# Single-residue variants of a nanobody against an Alcanivorax integrase DNA-binding domain-containing protein

The target is an integrase DNA-binding domain-containing protein from Alcanivorax.

Target sequence: MALTSADVRNAEPLKKDYKLRDDKGLYLLVEANGNRTWKFSYRFDGRSKVITLGPCPEVTLAFARQLRDEARELIADGTDPLTRCEKREVFSPSVETFEAVARD

Starting nanobody, numbered sequentially rather than by an antibody scheme: EVQLVESGGGLVQPGGSLTLSCAASGFTFSDAAMAWYRQAPGKKRELVAGISSRGKPLYMDSVKGRFTISRDNAKNSVYLQMNSLRAEDTAVYYCAAFLLLSPPGPTYWGQGTLVTVSS

The two are predicted to dock like this:
Amino acid sequence: MALTSADVRNAEPLKKDYKLRDDKGLYLLVEANGNRTWKFSYRFDGRSKVITLGPCPEVTLAFARQLRDEARELIADGTDPLTRCEKREVFSPSVETFEAVARD
Amino acid sequence: EVQLVESGGGLVQPGGSLTLSCAASGFTFSDAAMAWYRQAPGKKRELVAGISSRGKPLYMDSVKGRFTISRDNAKNSVYLQMNSLRAEDTAVYYCAAFLLLSPPGPTYWGQGTLVTVSS
């Protein structure tokens, strides 16, 4: 069932993270800590993938749907909508601090 | 490094016009959705206009017909043409970029440019 603006406004944090599903892979992730984030779930090259479209409420439901639709058009054209940030490393690869091996 | 640099803000009389520009670098601009946000004194930051990677615009209701968002992929730039400006349009305007990452990354923001509409 597609979300309404009221559903989004009334989405309160609970003890555990939960999702409010819109349509065509778009959902709002509501985290226990109060963060709310638009996500898009899709398949590409036989793999399930999830991307973040932006924070709620800064990104409105209407804008999240537009971003979802654009990502779906890329998929239909054979392009993975994911763009990896062109960051080589947080630091030089020769830096061996324990923190440098953690994913960013 | 992702960088967004806004320009074009200033003081303008009611009914006047301004064009805001945002120069982007550090990512493949043509693949990103872009937006303009604004934050008026004492108010939360709000979406003004968005534009998809394919150039489809979206506007908040209060600016429809007065503002036009556009992009120039050759110049890695997004623009906000603001016409018929009103006092309530006074705000710091921010450029934002939405990069689709795995794992998810943050929304990227510019430093902001001040627009003041005052008689």

All structures and effects on binding are computed predictions, and none has been tested by experiment.

1. The first design changes Y to F at position 108, in the binder's CDR3, where the tyrosine makes no consistent contact with the target. Predicted binding is about the same, so the starting sequence remains the working design. F108 also lacks a consistent contact, although the pose shifts: binder L101 meets target P81, and binder S102 leaves target L82. The tyrosine hydroxyl appears to contribute little.

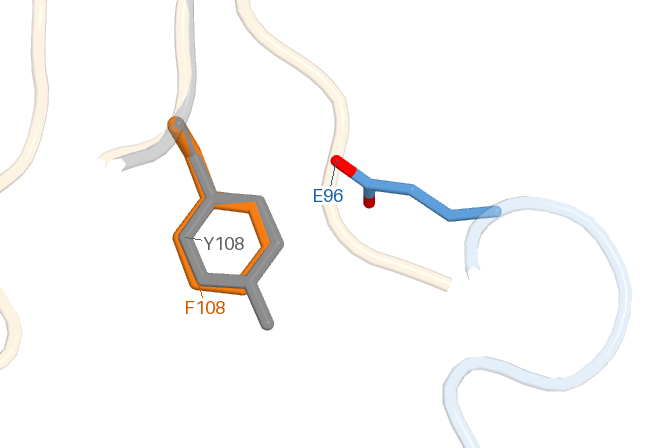
Y to F at position 108 with target E96, the old binder overlaid on the new pose; close-ups show the old side chain in gray, the new one in orange and target residues in blue. In every panel, a dashed line is a polar contact in that particular model; the discussion ignores those that don't recur across predictions.

2. In CDR2, I to L at position 51 replaces a residue that only grazes target F63 and Q66. The design is predicted to bind about as well as the working design and is set aside. Binder L51 grazes only target F63, while its neighbor S52 loses its hydrogen bond and packing with target E70. That serine contact therefore seems to be worth little.

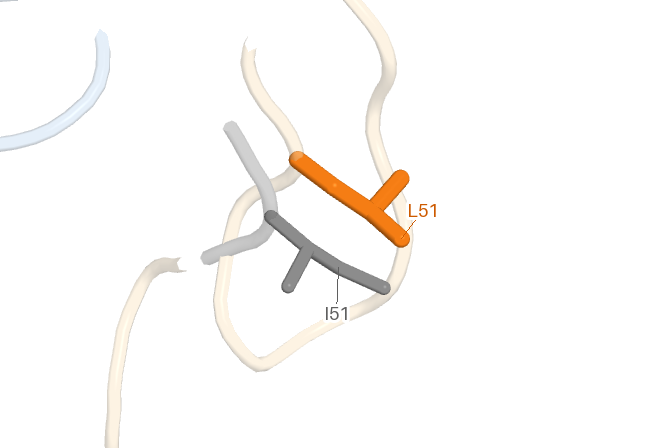
I to L at position 51, with no target residue near enough to show.

3. R to D at position 54 alters a CDR2 arginine that lies against target E70 and forms salt bridges with target E73 and D77. This design is predicted to bind worse, and the arginine stays. The complex cannot be modeled reliably, so the aspartate's contacts are unknown. A likely cause is that a negative side chain cannot replace the salt bridges and may be repelled by this acidic helix.

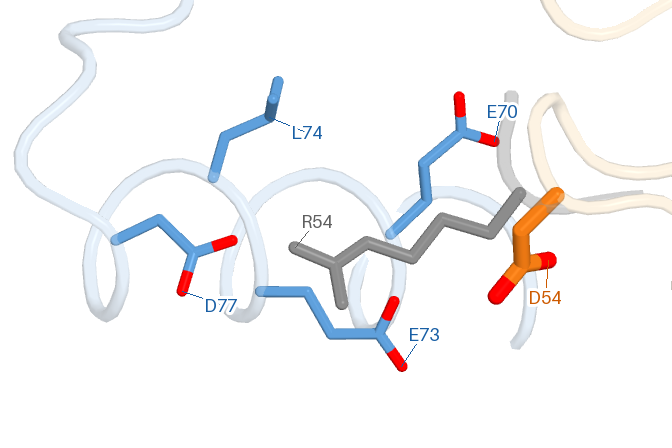
R to D at position 54, with target E70, E73, L74 and D77.

4. The CDR3 change L to I at position 101 involves a leucine in marginal contact with target I51, L82 and C85. Predicted binding is essentially unchanged, and the leucine is retained. The isoleucine rests against target C85, but the site appears to have no preference between these two similarly sized nonpolar side chains.

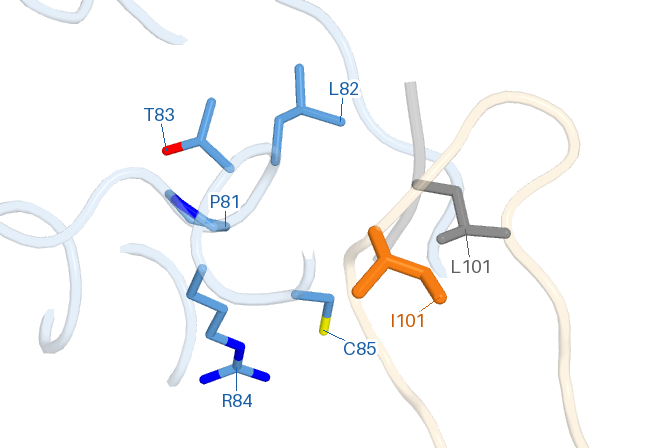
L to I at position 101, with target residues P81 through C85.

5. L to F at position 100 replaces a CDR3 leucine that packs against target I51. The design is predicted to bind better and becomes the working design. F100 keeps that contact and also reaches target L53, A71 and P81, while binder S52 stops packing against target E70. The larger ring probably fills a hydrophobic pocket between the target's strand and helices that leucine only partly occupies.

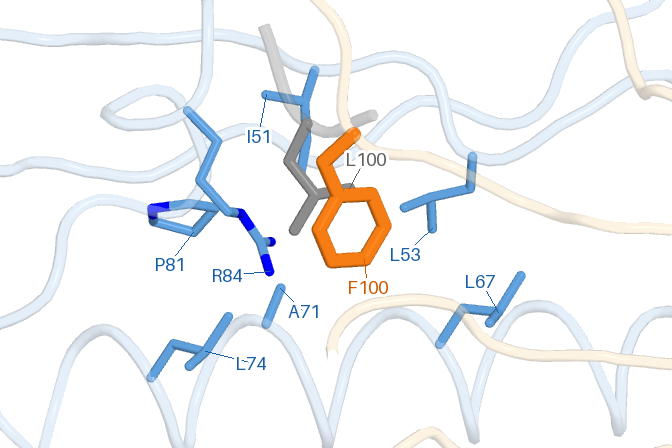
L to F at position 100, with target I51, L53, L67, A71, L74, P81 and R84.

6. R to I at position 54 replaces the arginine that now packs against target E73 and pairs with the charges of both E73 and D77. Predicted binding is worse, so the change is dropped. I54 touches target E70 without forming salt bridges; binder K56 gains packing with target Q66, and binder F100 loses target A71. Together with the aspartate result, this suggests that positive charge is what matters here.

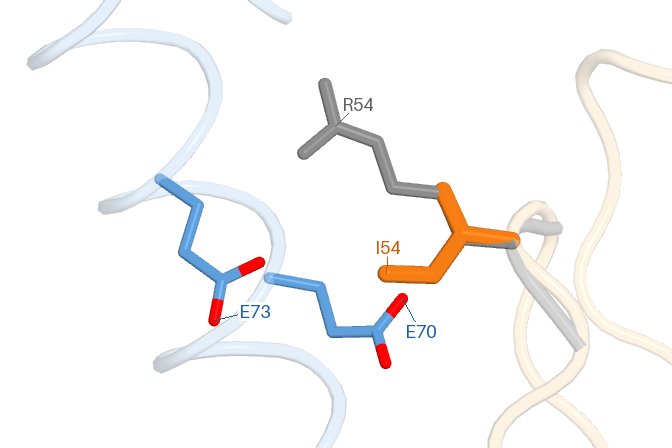
R to I at position 54 with target E70 and E73, the old binder overlaid on the new pose.

7. S to N at position 102 changes a CDR3 serine that sits against target L82. The prediction is about level with the working design, which keeps its serine. N102 touches the same leucine, and binder F100 gains a main-chain hydrogen bond with target T83. However, binder D31 loses its salt bridge and packing with target R84, and binder L47 leaves target T60. These differences may offset one another, or each may be minor.

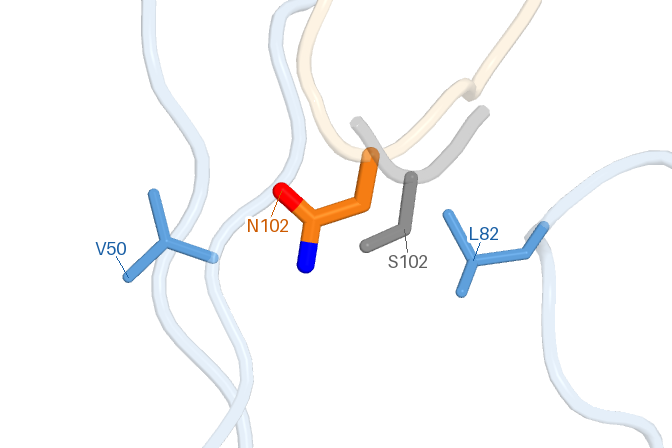
S to N at position 102 with target V50 and L82, the old binder overlaid on the new pose.

8. P to G at position 103 replaces a CDR3 proline with no lasting target contact. This design is predicted to bind better, and G103 joins F100 in the working design. The glycine backbone forms a hydrogen bond to target T52, binder L101 gains a backbone-to-backbone hydrogen bond with the same residue, and binder F100 reaches target E70. Proline restricts the backbone and lacks an amide hydrogen, so glycine probably frees the loop to pair with the target strand.

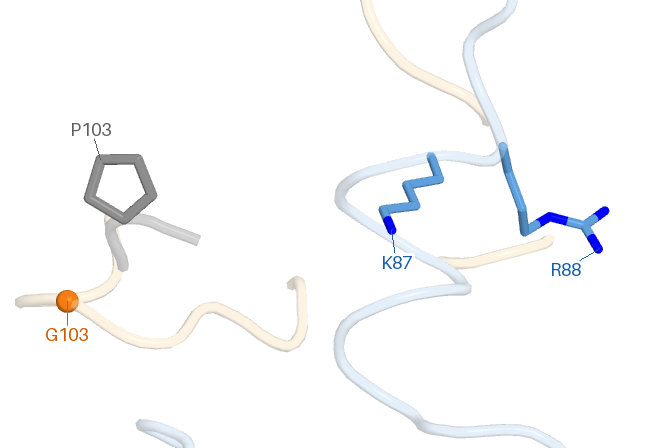
P to G at position 103, with target K87 and R88.

9. In CDR2, S to L at position 52 changes a serine that now only brushes target Q66 and E70. Better binding is predicted, and the leucine is carried forward. L52 packs against target Q66, L67 and E70. The backbone of binder R54 gains a hydrogen bond to target E70, and binder L58 meets target F63. Binder K56 loses its backbone hydrogen bond to target Q66, and binder F100 leaves target E70. The longer side chain likely closes a gap against the helix.

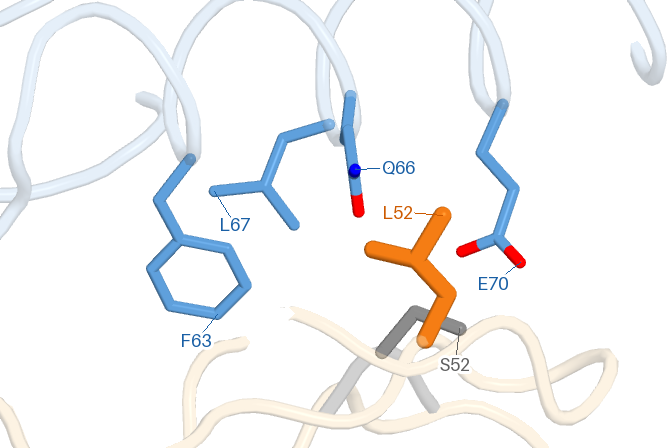
S to L at position 52, with target F63, Q66, L67 and E70.

10. F to L at position 100 restores the starting residue where phenylalanine now contacts target I51, L53, A71, L74, P81 and C85. The design is predicted to bind far worse, and F100 stays. Of those partners, leucine keeps only I51. The comparisons in both directions support the inference that this pocket needs more bulk than leucine supplies.

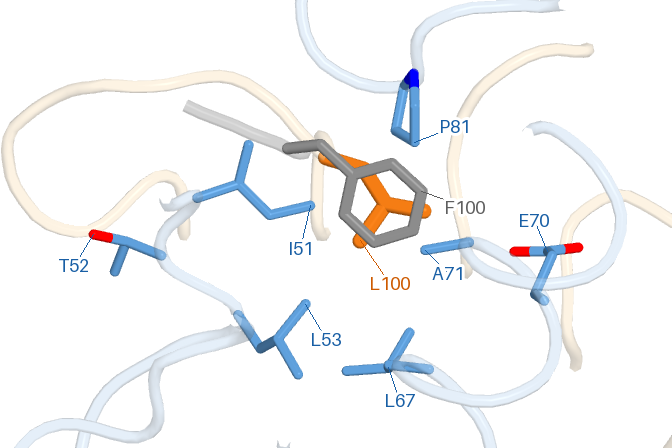
F to L at position 100, with target I51, T52, L53, L67, E70, A71 and P81.

11. L to N at position 52 replaces the leucine lying across target Q66, L67 and E70. Predicted binding is similar, and the working design keeps L52. Asparagine packs only against target E70, and the binder loses the R54 backbone bond to that residue and the L58 contact with target F63. In exchange, binder D31 forms a salt bridge with target R88, while binder K56 and F100 recover their contacts with target Q66 and E70, respectively. Since asparagine and leucine are alike in size, the advantage over serine may reflect reach more than hydrophobicity.

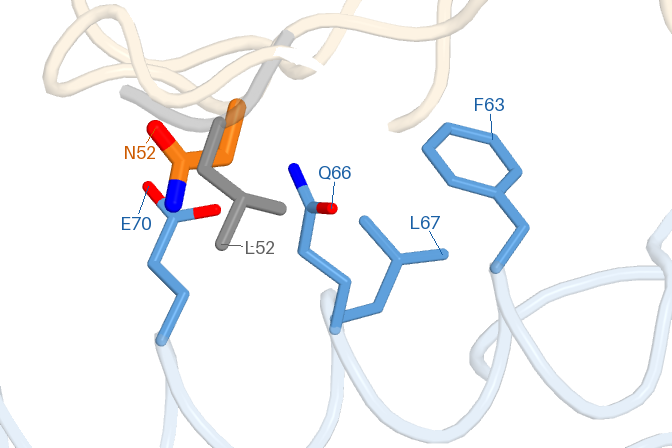
L to N at position 52, with target F63, Q66, L67 and E70.

12. L to F at position 58 changes a CDR2 leucine in contact with target A62, F63 and Q66. The design is predicted to bind better and takes over as the working design. F58 has the same partners, while binder K56 gains a hydrogen bond to target Q66 and binder L47 loses target T60. The contacts alone do not explain the gain, though the broader ring may cover this patch more completely.

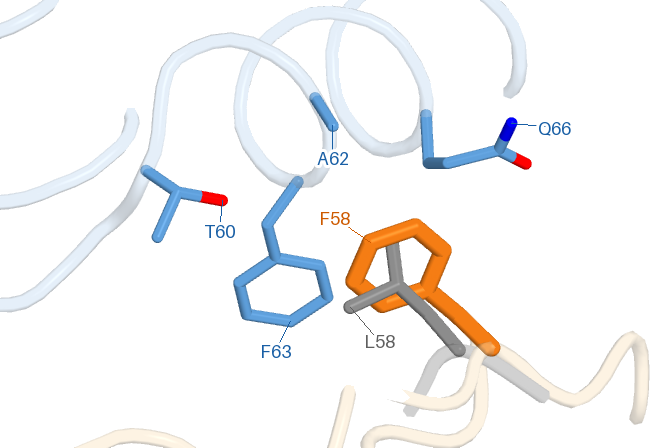
L to F at position 58, with target T60, A62, F63 and Q66.

13. In CDR1, S to E at position 30 puts a charge where serine has no regular contact with the target. There is no appreciable difference in predicted binding, and the change is not kept. The glutamate finds no stable partner either, which suggests that it mostly faces solvent.

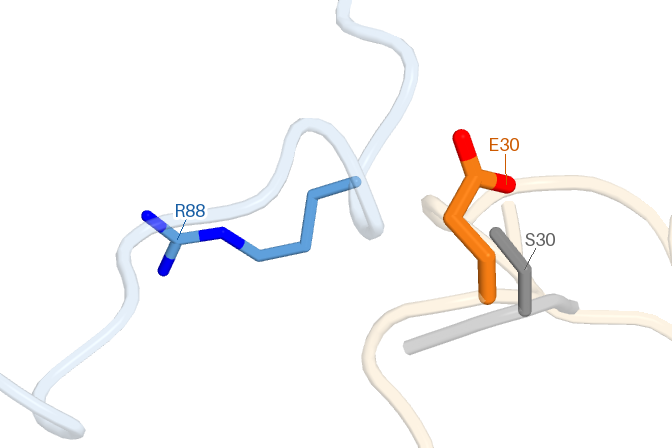
S to E at position 30, with target R88.

14. A to V at position 33 enlarges a CDR1 alanine that lightly touches target L67. This design is predicted to bind far worse, so the alanine remains. V33 packs against target F63 and L67, but the binder moves. Its R54 backbone loses the hydrogen bond to target E70, and its L99 and S102 separate from target C85 and L82, respectively. The branched side chain probably lacks room and displaces the surrounding interface, so its new contacts come at a high cost.

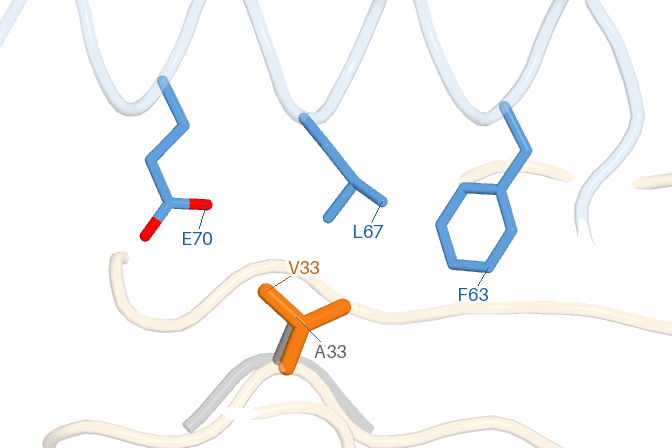
A to V at position 33, with target F63, L67 and E70.

15. T to E at position 28 replaces a CDR1 threonine that just reaches target R88. The design is predicted to bind comparably, and the threonine is retained. E28 forms no persistent target contact, and binder L99 loses its packing with target C85. Placing an acid near this peripheral arginine is apparently not enough to create a salt bridge.

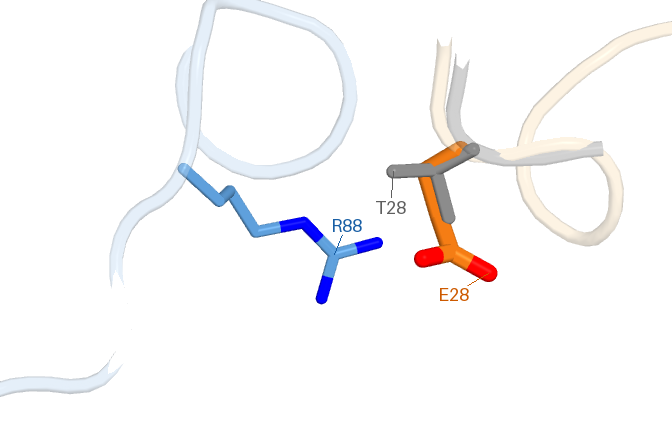
T to E at position 28, with target R88.

16. D to S at position 31 changes a CDR1 aspartate that forms salt bridges with target R84 and R88, and also meets R84 through packing and a backbone hydrogen bond. Predicted binding stays about the same, and the working design keeps D31. Serine only skims target R84, while binder L99 loses target C85 and binder F100 loses target L74. The contacts do not account for this tolerance; exposed salt bridges may add little because water competes for their charges.

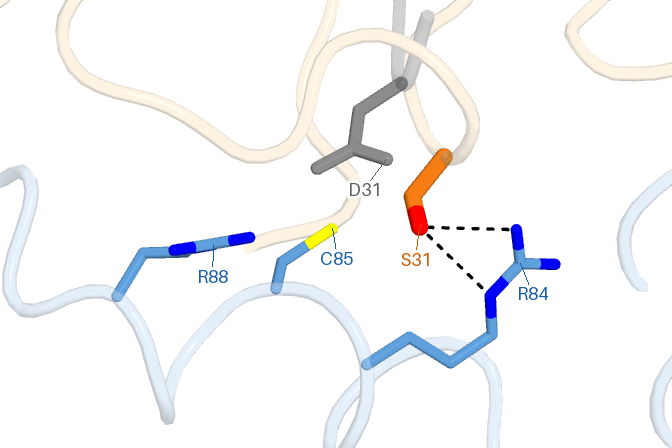
D to S at position 31, with target R84, C85 and R88.

The best design overall combines L to F at position 100, P to G at position 103, S to L at position 52 and L to F at position 58. It is predicted to bind far better than the starting nanobody, and its interface is modeled with confidence.

Final sequence: EVQLVESGGGLVQPGGSLTLSCAASGFTFSDAAMAWYRQAPGKKRELVAGILSRGKPFYMDSVKGRFTISRDNAKNSVYLQMNSLRAEDTAVYYCAAFLFLSGPGPTYWGQGTLVTVSS

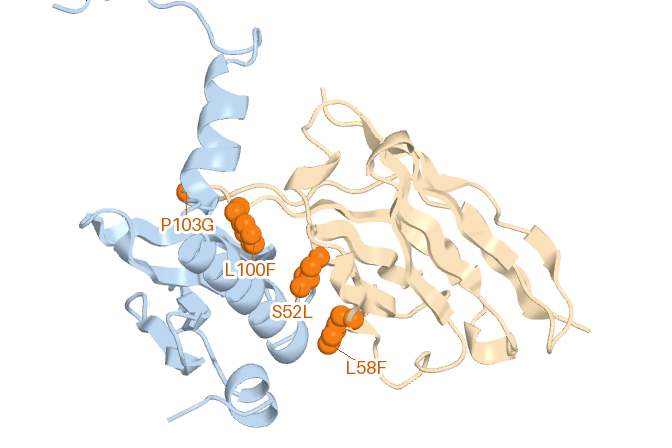
The whole final complex, with the target in pale blue, the binder in pale orange and the side chains that differ from the start as orange spheres.

Against this target, the predictions favor a large aromatic residue at binder position 100, reaching into the pocket lined by target I51, L53, L67, A71, L74 and P81. They also favor glycine at binder position 103, with the CDR3 backbone forming hydrogen bonds to target T52 and K39. Along the target helix that begins near A62, the preferred binder residues are phenylalanine at 58, a medium-sized side chain such as leucine or asparagine at 52, and arginine at 54 facing the acidic patch of target E70, E73 and D77. Binder A35, L47 and F98 surround target F63, and binder Y37 bonds to the backbone of target E58, although no design varies these positions.

The predictions argue against leucine at binder position 100, proline at 103, an acidic or nonpolar replacement for the arginine at 54, and added bulk at 33, where even valine appears too large. The changes tried at binder positions 28, 30, 31, 51, 101, 102 and 108 make little difference to predicted binding. Overall, the models favor filling the hydrophobic pocket, covering the helix without crowding it and keeping a positive charge at its acidic end.